User: The target is the flagellar protein FliL: MSETTLPKNTKRRAKWVWILLILIAAGAGGGFYGWKYYQHQESLAESKPVPPPMPVFMPLDTFTVNLISDGEDADRVLYIGLTLRLPDEATRKRMNDYLPEMRSRLLMLLSRQHAATLASEHGKTQLMTDIKAVLMPPIAPGQPKQIVSDVLFTAFILR

The starting binder is a nanobody: QVQLVETGGGLVQAGGSLRLSCAASGRSISSYAIAWFRQAPGTEREFVALIAWQGRTKYADSVKGRFVISRDNDKNMAYLQMNSLKSEDTAIYYCGALLGFSLDGGPDPDDVDYWGQGTQVTVSS

Predicted structure:
Amino acid sequence: MSETTLPKNTKRRAKWVWILLILIAAGAGGGFYGWKYYQHQESLAESKPVPPPMPVFMPLDTFTVNLISDGEDADRVLYIGLTLRLPDEATRKRMNDYLPEMRSRLLMLLSRQHAATLASEHGKTQLMTDIKAVLMPPIAPGQPKQIVSDVLFTAFILR
Amino acid sequence: QVQLVETGGGLVQAGGSLRLSCAASGRSISSYAIAWFRQAPGTEREFVALIAWQGRTKYADSVKGRFVISRDNDKNMAYLQMNSLKSEDTAIYYCGALLGFSLDGGPDPDDVDYWGQGTQVTVSS
């Protein structure tokens, strides 16, 4: 004889029906909240699927800068060509309209570099990070940041 | 210090293909541009192809569309796939490692910091 927990079926059907309805409501409430929670996560995920616009490339005129000497070697010169990968055409137009400021930020960064550091892979990678960082601040308060997706070297010569 | 050794040279008929390999040792090539040069008898070394450490490439006009340069930094190797070979491609092929590069013009031999010993490629008609 299995202890299958069948409820006692007396004339208390109205109470049992009411108890079953409460359980069904609790289950429906739990299912509704679980479904709503799932839908909330789904709607957050759905905000991601739009493919980004095709990237835009912005070549810059080359830079020739004297690097900081460490006092042991002759002064070194960096000849560097850059192409920026930008997320959209609006960013490219904005950076091009304010090109003298963009170039000034880059010149200040490049003139602080040390030749020994730039000869290493780490130094080249760090320079790419620093280039993105100096170009990012808005041109003026209330203007958008300039997000640079990638920095591509078209020339990199240490002499 | 980087040491370079070329392999894969040999004799091939015109229209054929060869793949040259450049094996590096002593230091990783991940911060170097790699270039291939060639030298036929009685001529100066001539730029063939370059691949920068970010993977951008440059080819001499005489080989564009026929040759493909590639690199595998994990294996410390660079490659030159040579297709549709012509008798004019007969030369000793050298790989070189460069600390600096330019894509606007081919590198000069004087810009190469480390050279390999070369491998002979001969294209017969």

Which site are we looking at?

Advisor: It includes the target's strand residues Asp150 to Leu158 and a neighboring, largely helical stretch from Leu118 to Met128. Numbering is sequential along each chain, with no antibody scheme. All structures and effects here are computed predictions rather than measurements. The starting nanobody has no reliable docked position.

User: Are the binder mutations Ser31Tyr in CDR1 and Leu103Val in CDR3 predicted to strengthen or weaken binding?

Advisor: They are predicted to weaken it. Neither design docks convincingly, so contacts cannot explain why.

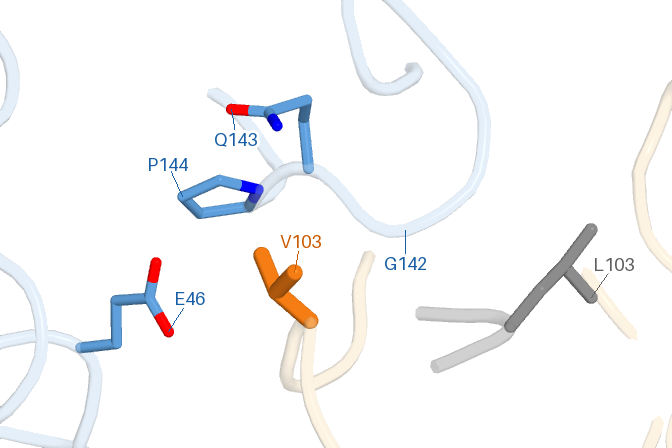
Leu103Val near target Gln143 and Pro144, with the old binder overlaid on the new pose (old side chain gray, new orange, target residues blue). Only one of the repeated predictions is pictured each time, with dashes for its possible hydrogen bonds; the text goes by what most predictions agree on, which may be fewer bonds.

User: Is the binder improved by Gly100Met in CDR3?

Advisor: It appears not; predicted binding worsens. Adding a flexible, hydrophobic side chain leaves the placement uncertain.

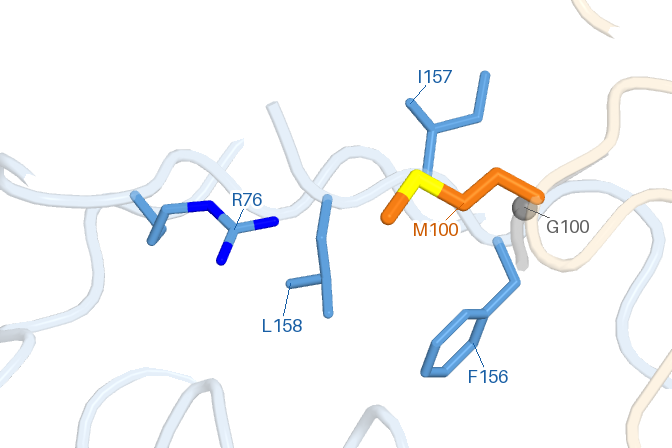
Gly100Met with target Phe156, Ile157 and Leu158.

User: Does Asp111Asn, also in CDR3, enhance affinity?

Advisor: No, predicted affinity is diminished. A negative charge is removed, but there is no dependable interface to interpret.

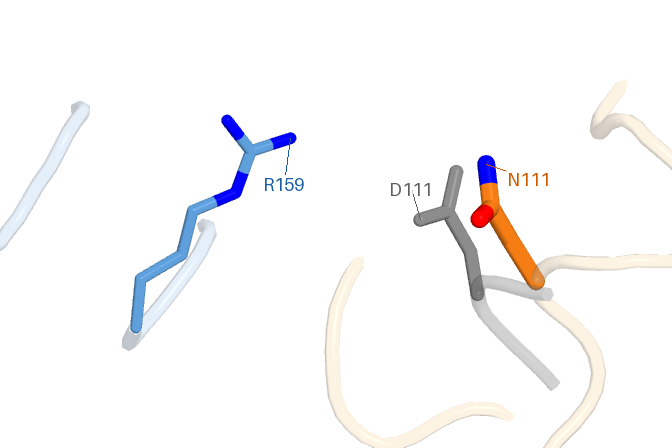
Asp111Asn with target Arg159.

User: Does Gly100Phe strengthen or weaken binding?

Advisor: It is predicted to weaken it. The aromatic ring brings no settled binding mode.

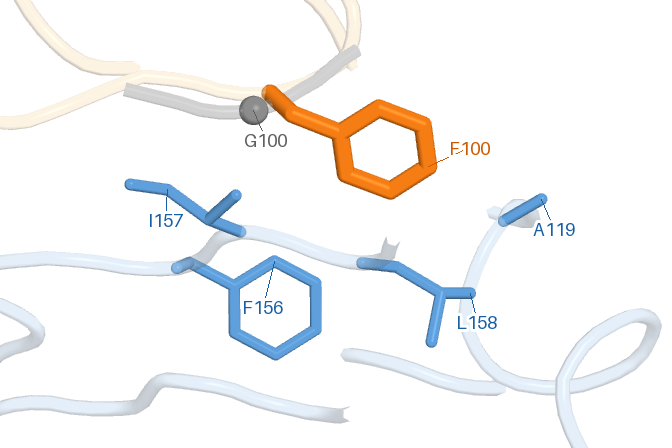
Gly100Phe with target Ala119 and Phe156 to Leu158.

User: Is the binder improved by Leu103Ile?

Advisor: It appears not; modelled binding worsens. The side chain's branch moves closer to the backbone, and docking remains unresolved.

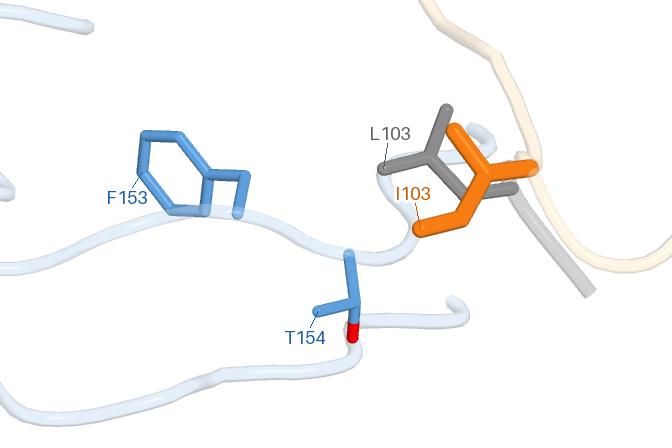
Leu103Ile with target Phe153 and Thr154.

User: Does Leu103Ser enhance affinity?

Advisor: No, computed affinity falls. With this small polar residue, there are still no trustworthy contacts.

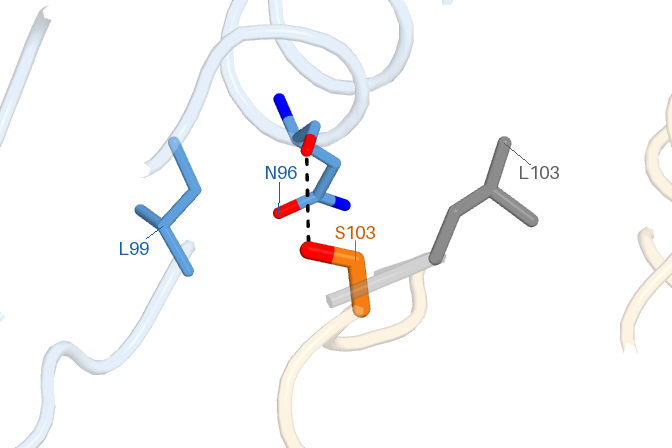
Leu103Ser near target Asn96 and Leu99, with the old binder overlaid on the new pose.

User: Does Trp53Thr in CDR2 strengthen or weaken binding?

Advisor: It is predicted to weaken it. A large aromatic surface goes, though what it might touch is unclear. The starting sequence remains the best design so far.

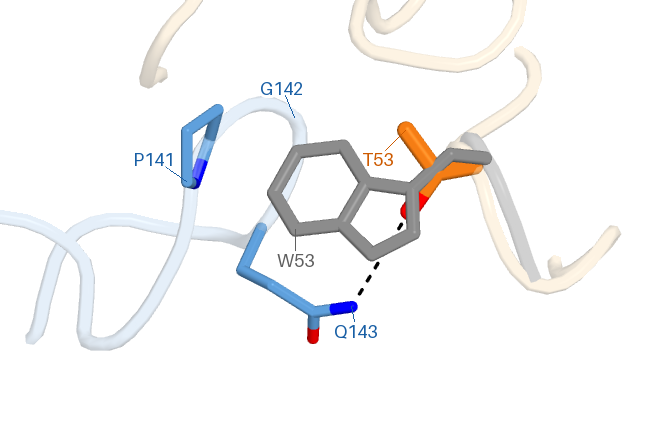
Trp53Thr near target Pro141 to Gln143, with the old binder overlaid on the new pose.

User: Is the binder improved by Gly100Asn?

Advisor: It appears so, with a large predicted gain, and the mutation is kept. The nanobody now has a defined position, where Asn100 rests against target Ile157 and hydrogen-bonds to the backbone of Leu158. Methionine and phenylalanine lack its side-chain amide, which suggests that this spot rewards a polar partner for the backbone more than bulk.

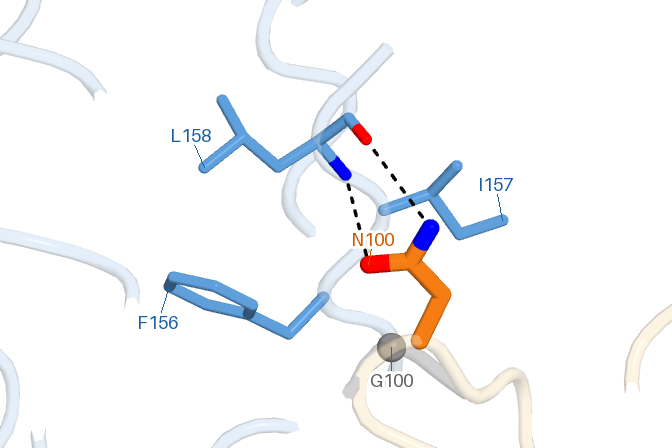
Gly100Asn with target Phe156, Ile157 and Leu158.

User: Does Arg56Leu in CDR2 enhance affinity over that design?

Advisor: Yes, predicted affinity is enhanced, and Leu56 carries forward. The arginine only grazes target Thr83, Leu152 and Thr154, whereas leucine packs against Leu152. A compact nonpolar side chain probably suits that neighbor better than a long, charged one. Binder Trp53 also shifts from target Met128 to Phe156.

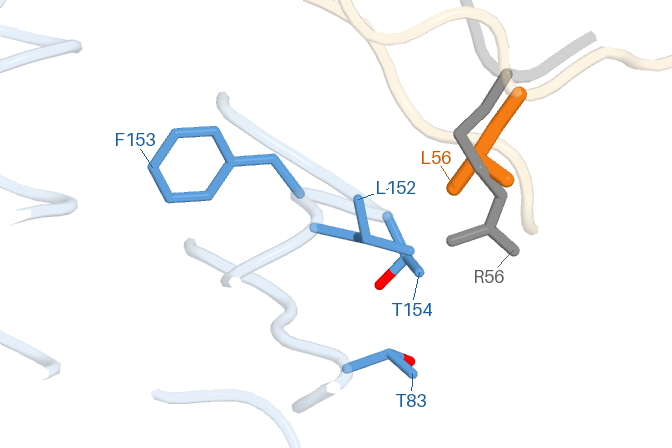
Arg56Leu with target Thr83 and Leu152 to Thr154.

User: Do Phe101Tyr and Ser102Asn in CDR3 strengthen or weaken binding?

Advisor: They are predicted to strengthen it, and both stay. Tyr101 retains phenylalanine's backbone-to-backbone hydrogen bond with target Phe156 and its packing on Phe153, Ala155 and Phe156. It gives up Thr154 but adds a hydrogen bond to the Phe153 backbone, which its hydroxyl makes possible. Asn102 sits against target Ala155, which serine only brushes.

Elsewhere, binder Ser31 gains contact with target Ser120 and a hydrogen bond to the Ala119 backbone, while Trp53 returns from Phe156 to Met128. Neither mutation can be credited alone.

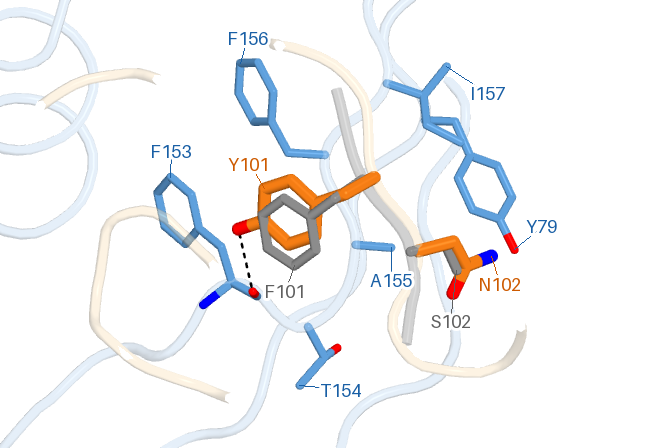
Phe101Tyr and Ser102Asn with target Tyr79 and Phe153 to Ile157.

User: Is the binder improved by Ser30Gly in CDR1 together with Asn100Met?

Advisor: It appears not; predicted binding worsens sharply. Met100 still lies against target Ile157 and Leu158, but the hydrogen bond to the Leu158 backbone disappears. Gly30 loses serine's hydrogen bond and most of its contact with target Glu121, and binder Ser31 loses its bond to Ala119. Any of these losses could contribute, so the pair is dropped.

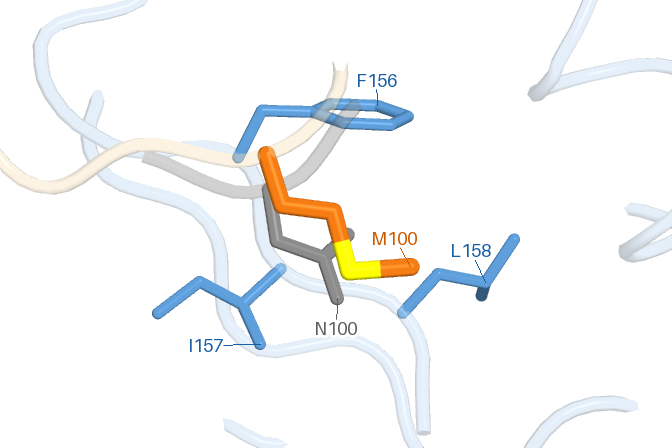
Asn100Met with target Phe156, Ile157 and Leu158.

User: Do Gln54Leu in CDR2 and Tyr101Trp enhance affinity?

Advisor: No, predicted affinity is greatly diminished. Gln54 hydrogen-bonds to the backbone at target Val151 and Phe153 and packs on Leu152 and Phe153; leucine retains only the Phe153 packing. Trp101 keeps the backbone pairing with Phe156 and adds Thr154 contact, but lacks tyrosine's bond to Phe153. Binder Ser31 also lets go of Ala119 and Ser120, and Trp53 of Met128. Extra hydrophobic surface seems a poor trade for these hydrogen bonds.

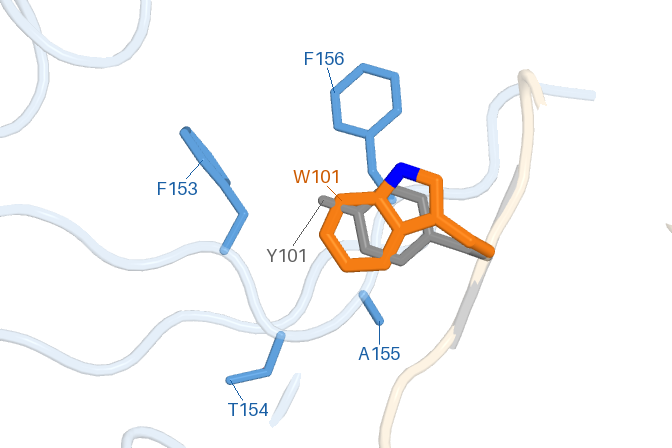
Tyr101Trp with target Phe153 to Phe156.

User: Does reverting with Asn100Gly strengthen or weaken binding?

Advisor: It is predicted to weaken it greatly. Glycine merely skims target Phe156 and Ile157, losing asparagine's packing and its bond to Leu158. Binder Ser31 loses Ala119 and Ser120, and binder Leu99 loses Ala119. This single mutation suggests that Asn100 steadies the wider interface, so asparagine stays.

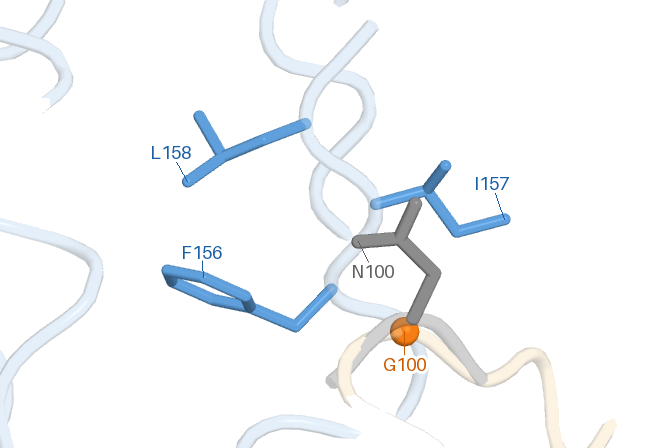
Asn100Gly with target Phe156, Ile157 and Leu158.

User: Is the binder improved by Ala52Asn in CDR2 with Leu99Phe in CDR3?

Advisor: It appears so; predicted binding improves, and both join the best design so far. Ala52 has no consistent contact, while Asn52 hydrogen-bonds to the backbone of target Phe153. Leu99 packs only on Ala119, whereas Phe99 also reaches Lys124 and Phe156, bridging helix and strand, and its backbone hydrogen-bonds to Lys124.

Binder Ser31 gains its own backbone bond to Lys124, and Trp53 picks up Thr125. These gains seem to outweigh losing Ser30's bond to Glu121 and Ser31's contacts with Ala119 and Ser120, though each mutation's share is unknown.

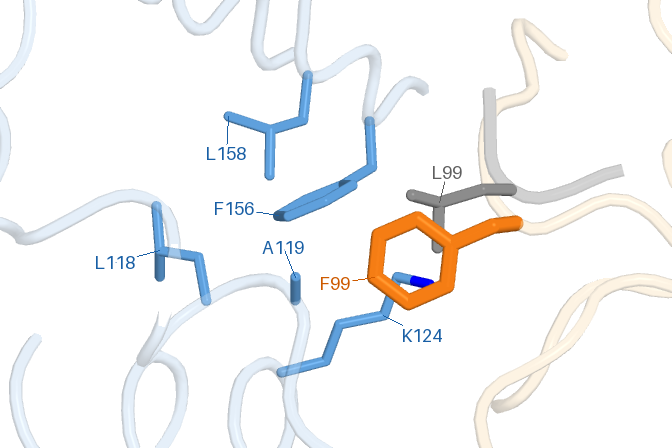
Leu99Phe with target Leu118, Ala119, Lys124, Phe156 and Leu158.

User: Do Asn52Asp and Asn100Thr enhance affinity?

Advisor: No, computed affinity drops steeply, and the binder no longer docks reliably. Both asparagines hydrogen-bond to the target backbone, at Phe153 and Leu158 respectively. Aspartate lacks the amide's donor group and threonine has less reach, so either could be responsible.

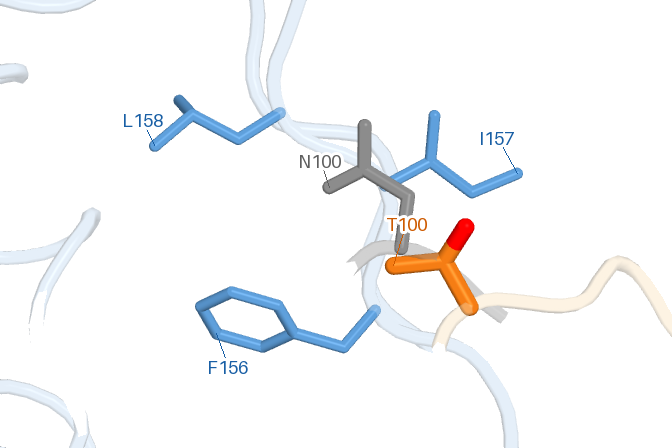
Asn100Thr with target Phe156, Ile157 and Leu158.

User: On the best design so far, does Leu103Ile strengthen or weaken binding?

Advisor: It is predicted to weaken it, as it does in the starting sequence. Both residues pack on target Thr154 and pair with its backbone, and binder Leu56 even gains Thr154 contact. The contacts do not explain the decline, and leucine stays.

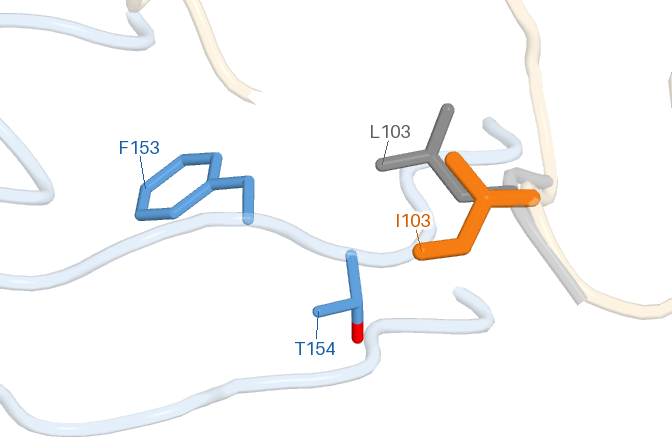
Leu103Ile with target Phe153 and Thr154.

User: Is the binder improved by Ser30His and Ser31His?

Advisor: It appears not; predicted binding is about the same, so the serines remain. His30 makes fuller contact with target Glu121 than serine does. His31 preserves both the Glu121 packing and the bond to Lys124, which uses the binder's backbone and so plausibly tolerates a different side chain.

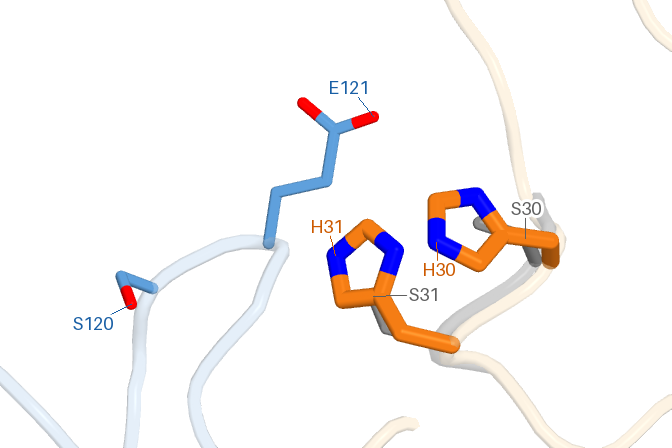
Ser30His and Ser31His with target Ser120 and Glu121.

User: Do Asn52Asp and Asn102Gly enhance affinity?

Advisor: No, predicted affinity is much diminished. Asp52 loses the hydrogen bond to target Phe153, and Gly102 hardly reaches Thr154 and Ala155. Binder Gln54 loses its packing on Phe153, as does Tyr101 on Phe153 and Ala155. Both rounds with Asp52 fare badly, consistent with a need for a hydrogen-bond donor there, but neither isolates it.

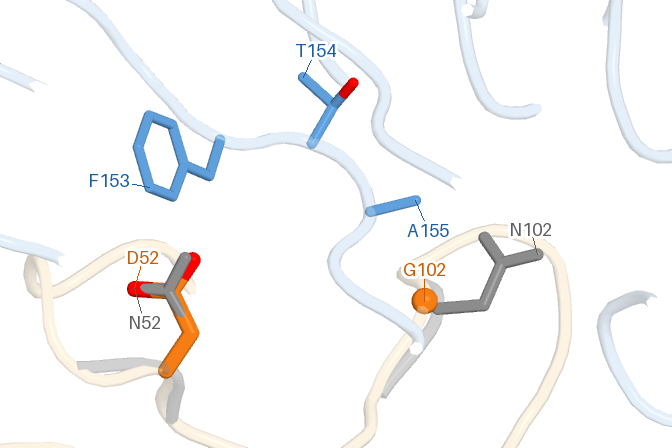
Asn52Asp and Asn102Gly with target Phe153 to Ala155, with the old binder overlaid on the new pose.

User: Which design comes out best overall?

Advisor: The one carrying Ala52Asn, Arg56Leu, Leu99Phe, Gly100Asn, Phe101Tyr and Ser102Asn. It is predicted to bind far better than the start, with a confidently modelled interface.

Its sequence is: QVQLVETGGGLVQAGGSLRLSCAASGRSISSYAIAWFRQAPGTEREFVALINWQGLTKYADSVKGRFVISRDNDKNMAYLQMNSLKSEDTAIYYCGALFNYNLDGGPDPDDVDYWGQGTQVTVSS

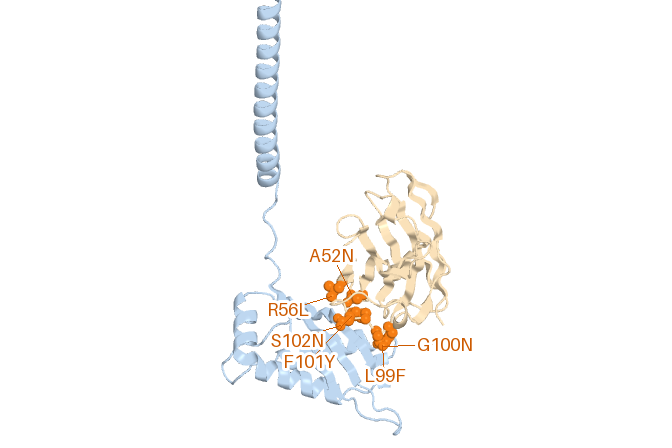
The final complex, with the target pale blue, the binder pale orange and side chains that differ from the start as orange spheres.

User: What does this target want from a binder?

Advisor: The predictions favor hydrogen bonds along the exposed backbone of the target's Val151 to Leu158 strand. Binder Asn100 has the clearest support, bonding to Leu158. Asn52, Gln54 and Tyr101 converge on the Phe153 backbone, while the main chain at binder positions 101 and 103 pairs with Phe156 and Thr154.

Around those bonds, they favor close packing: leucine at binder position 56 against Leu152, leucine at 103 against Thr154, and asparagine at 102 against Ala155. Aromatic Phe99 and Trp53 reach the helical region around target Lys124. Binder positions 30 and 31 accept serine or histidine.

The predictions argue against glycine or hydrophobic side chains at position 100, and against isoleucine or serine at 103. Asp52, Leu54, Thr100, Trp101 and Gly102 also look unfavorable, though each appears only alongside another mutation.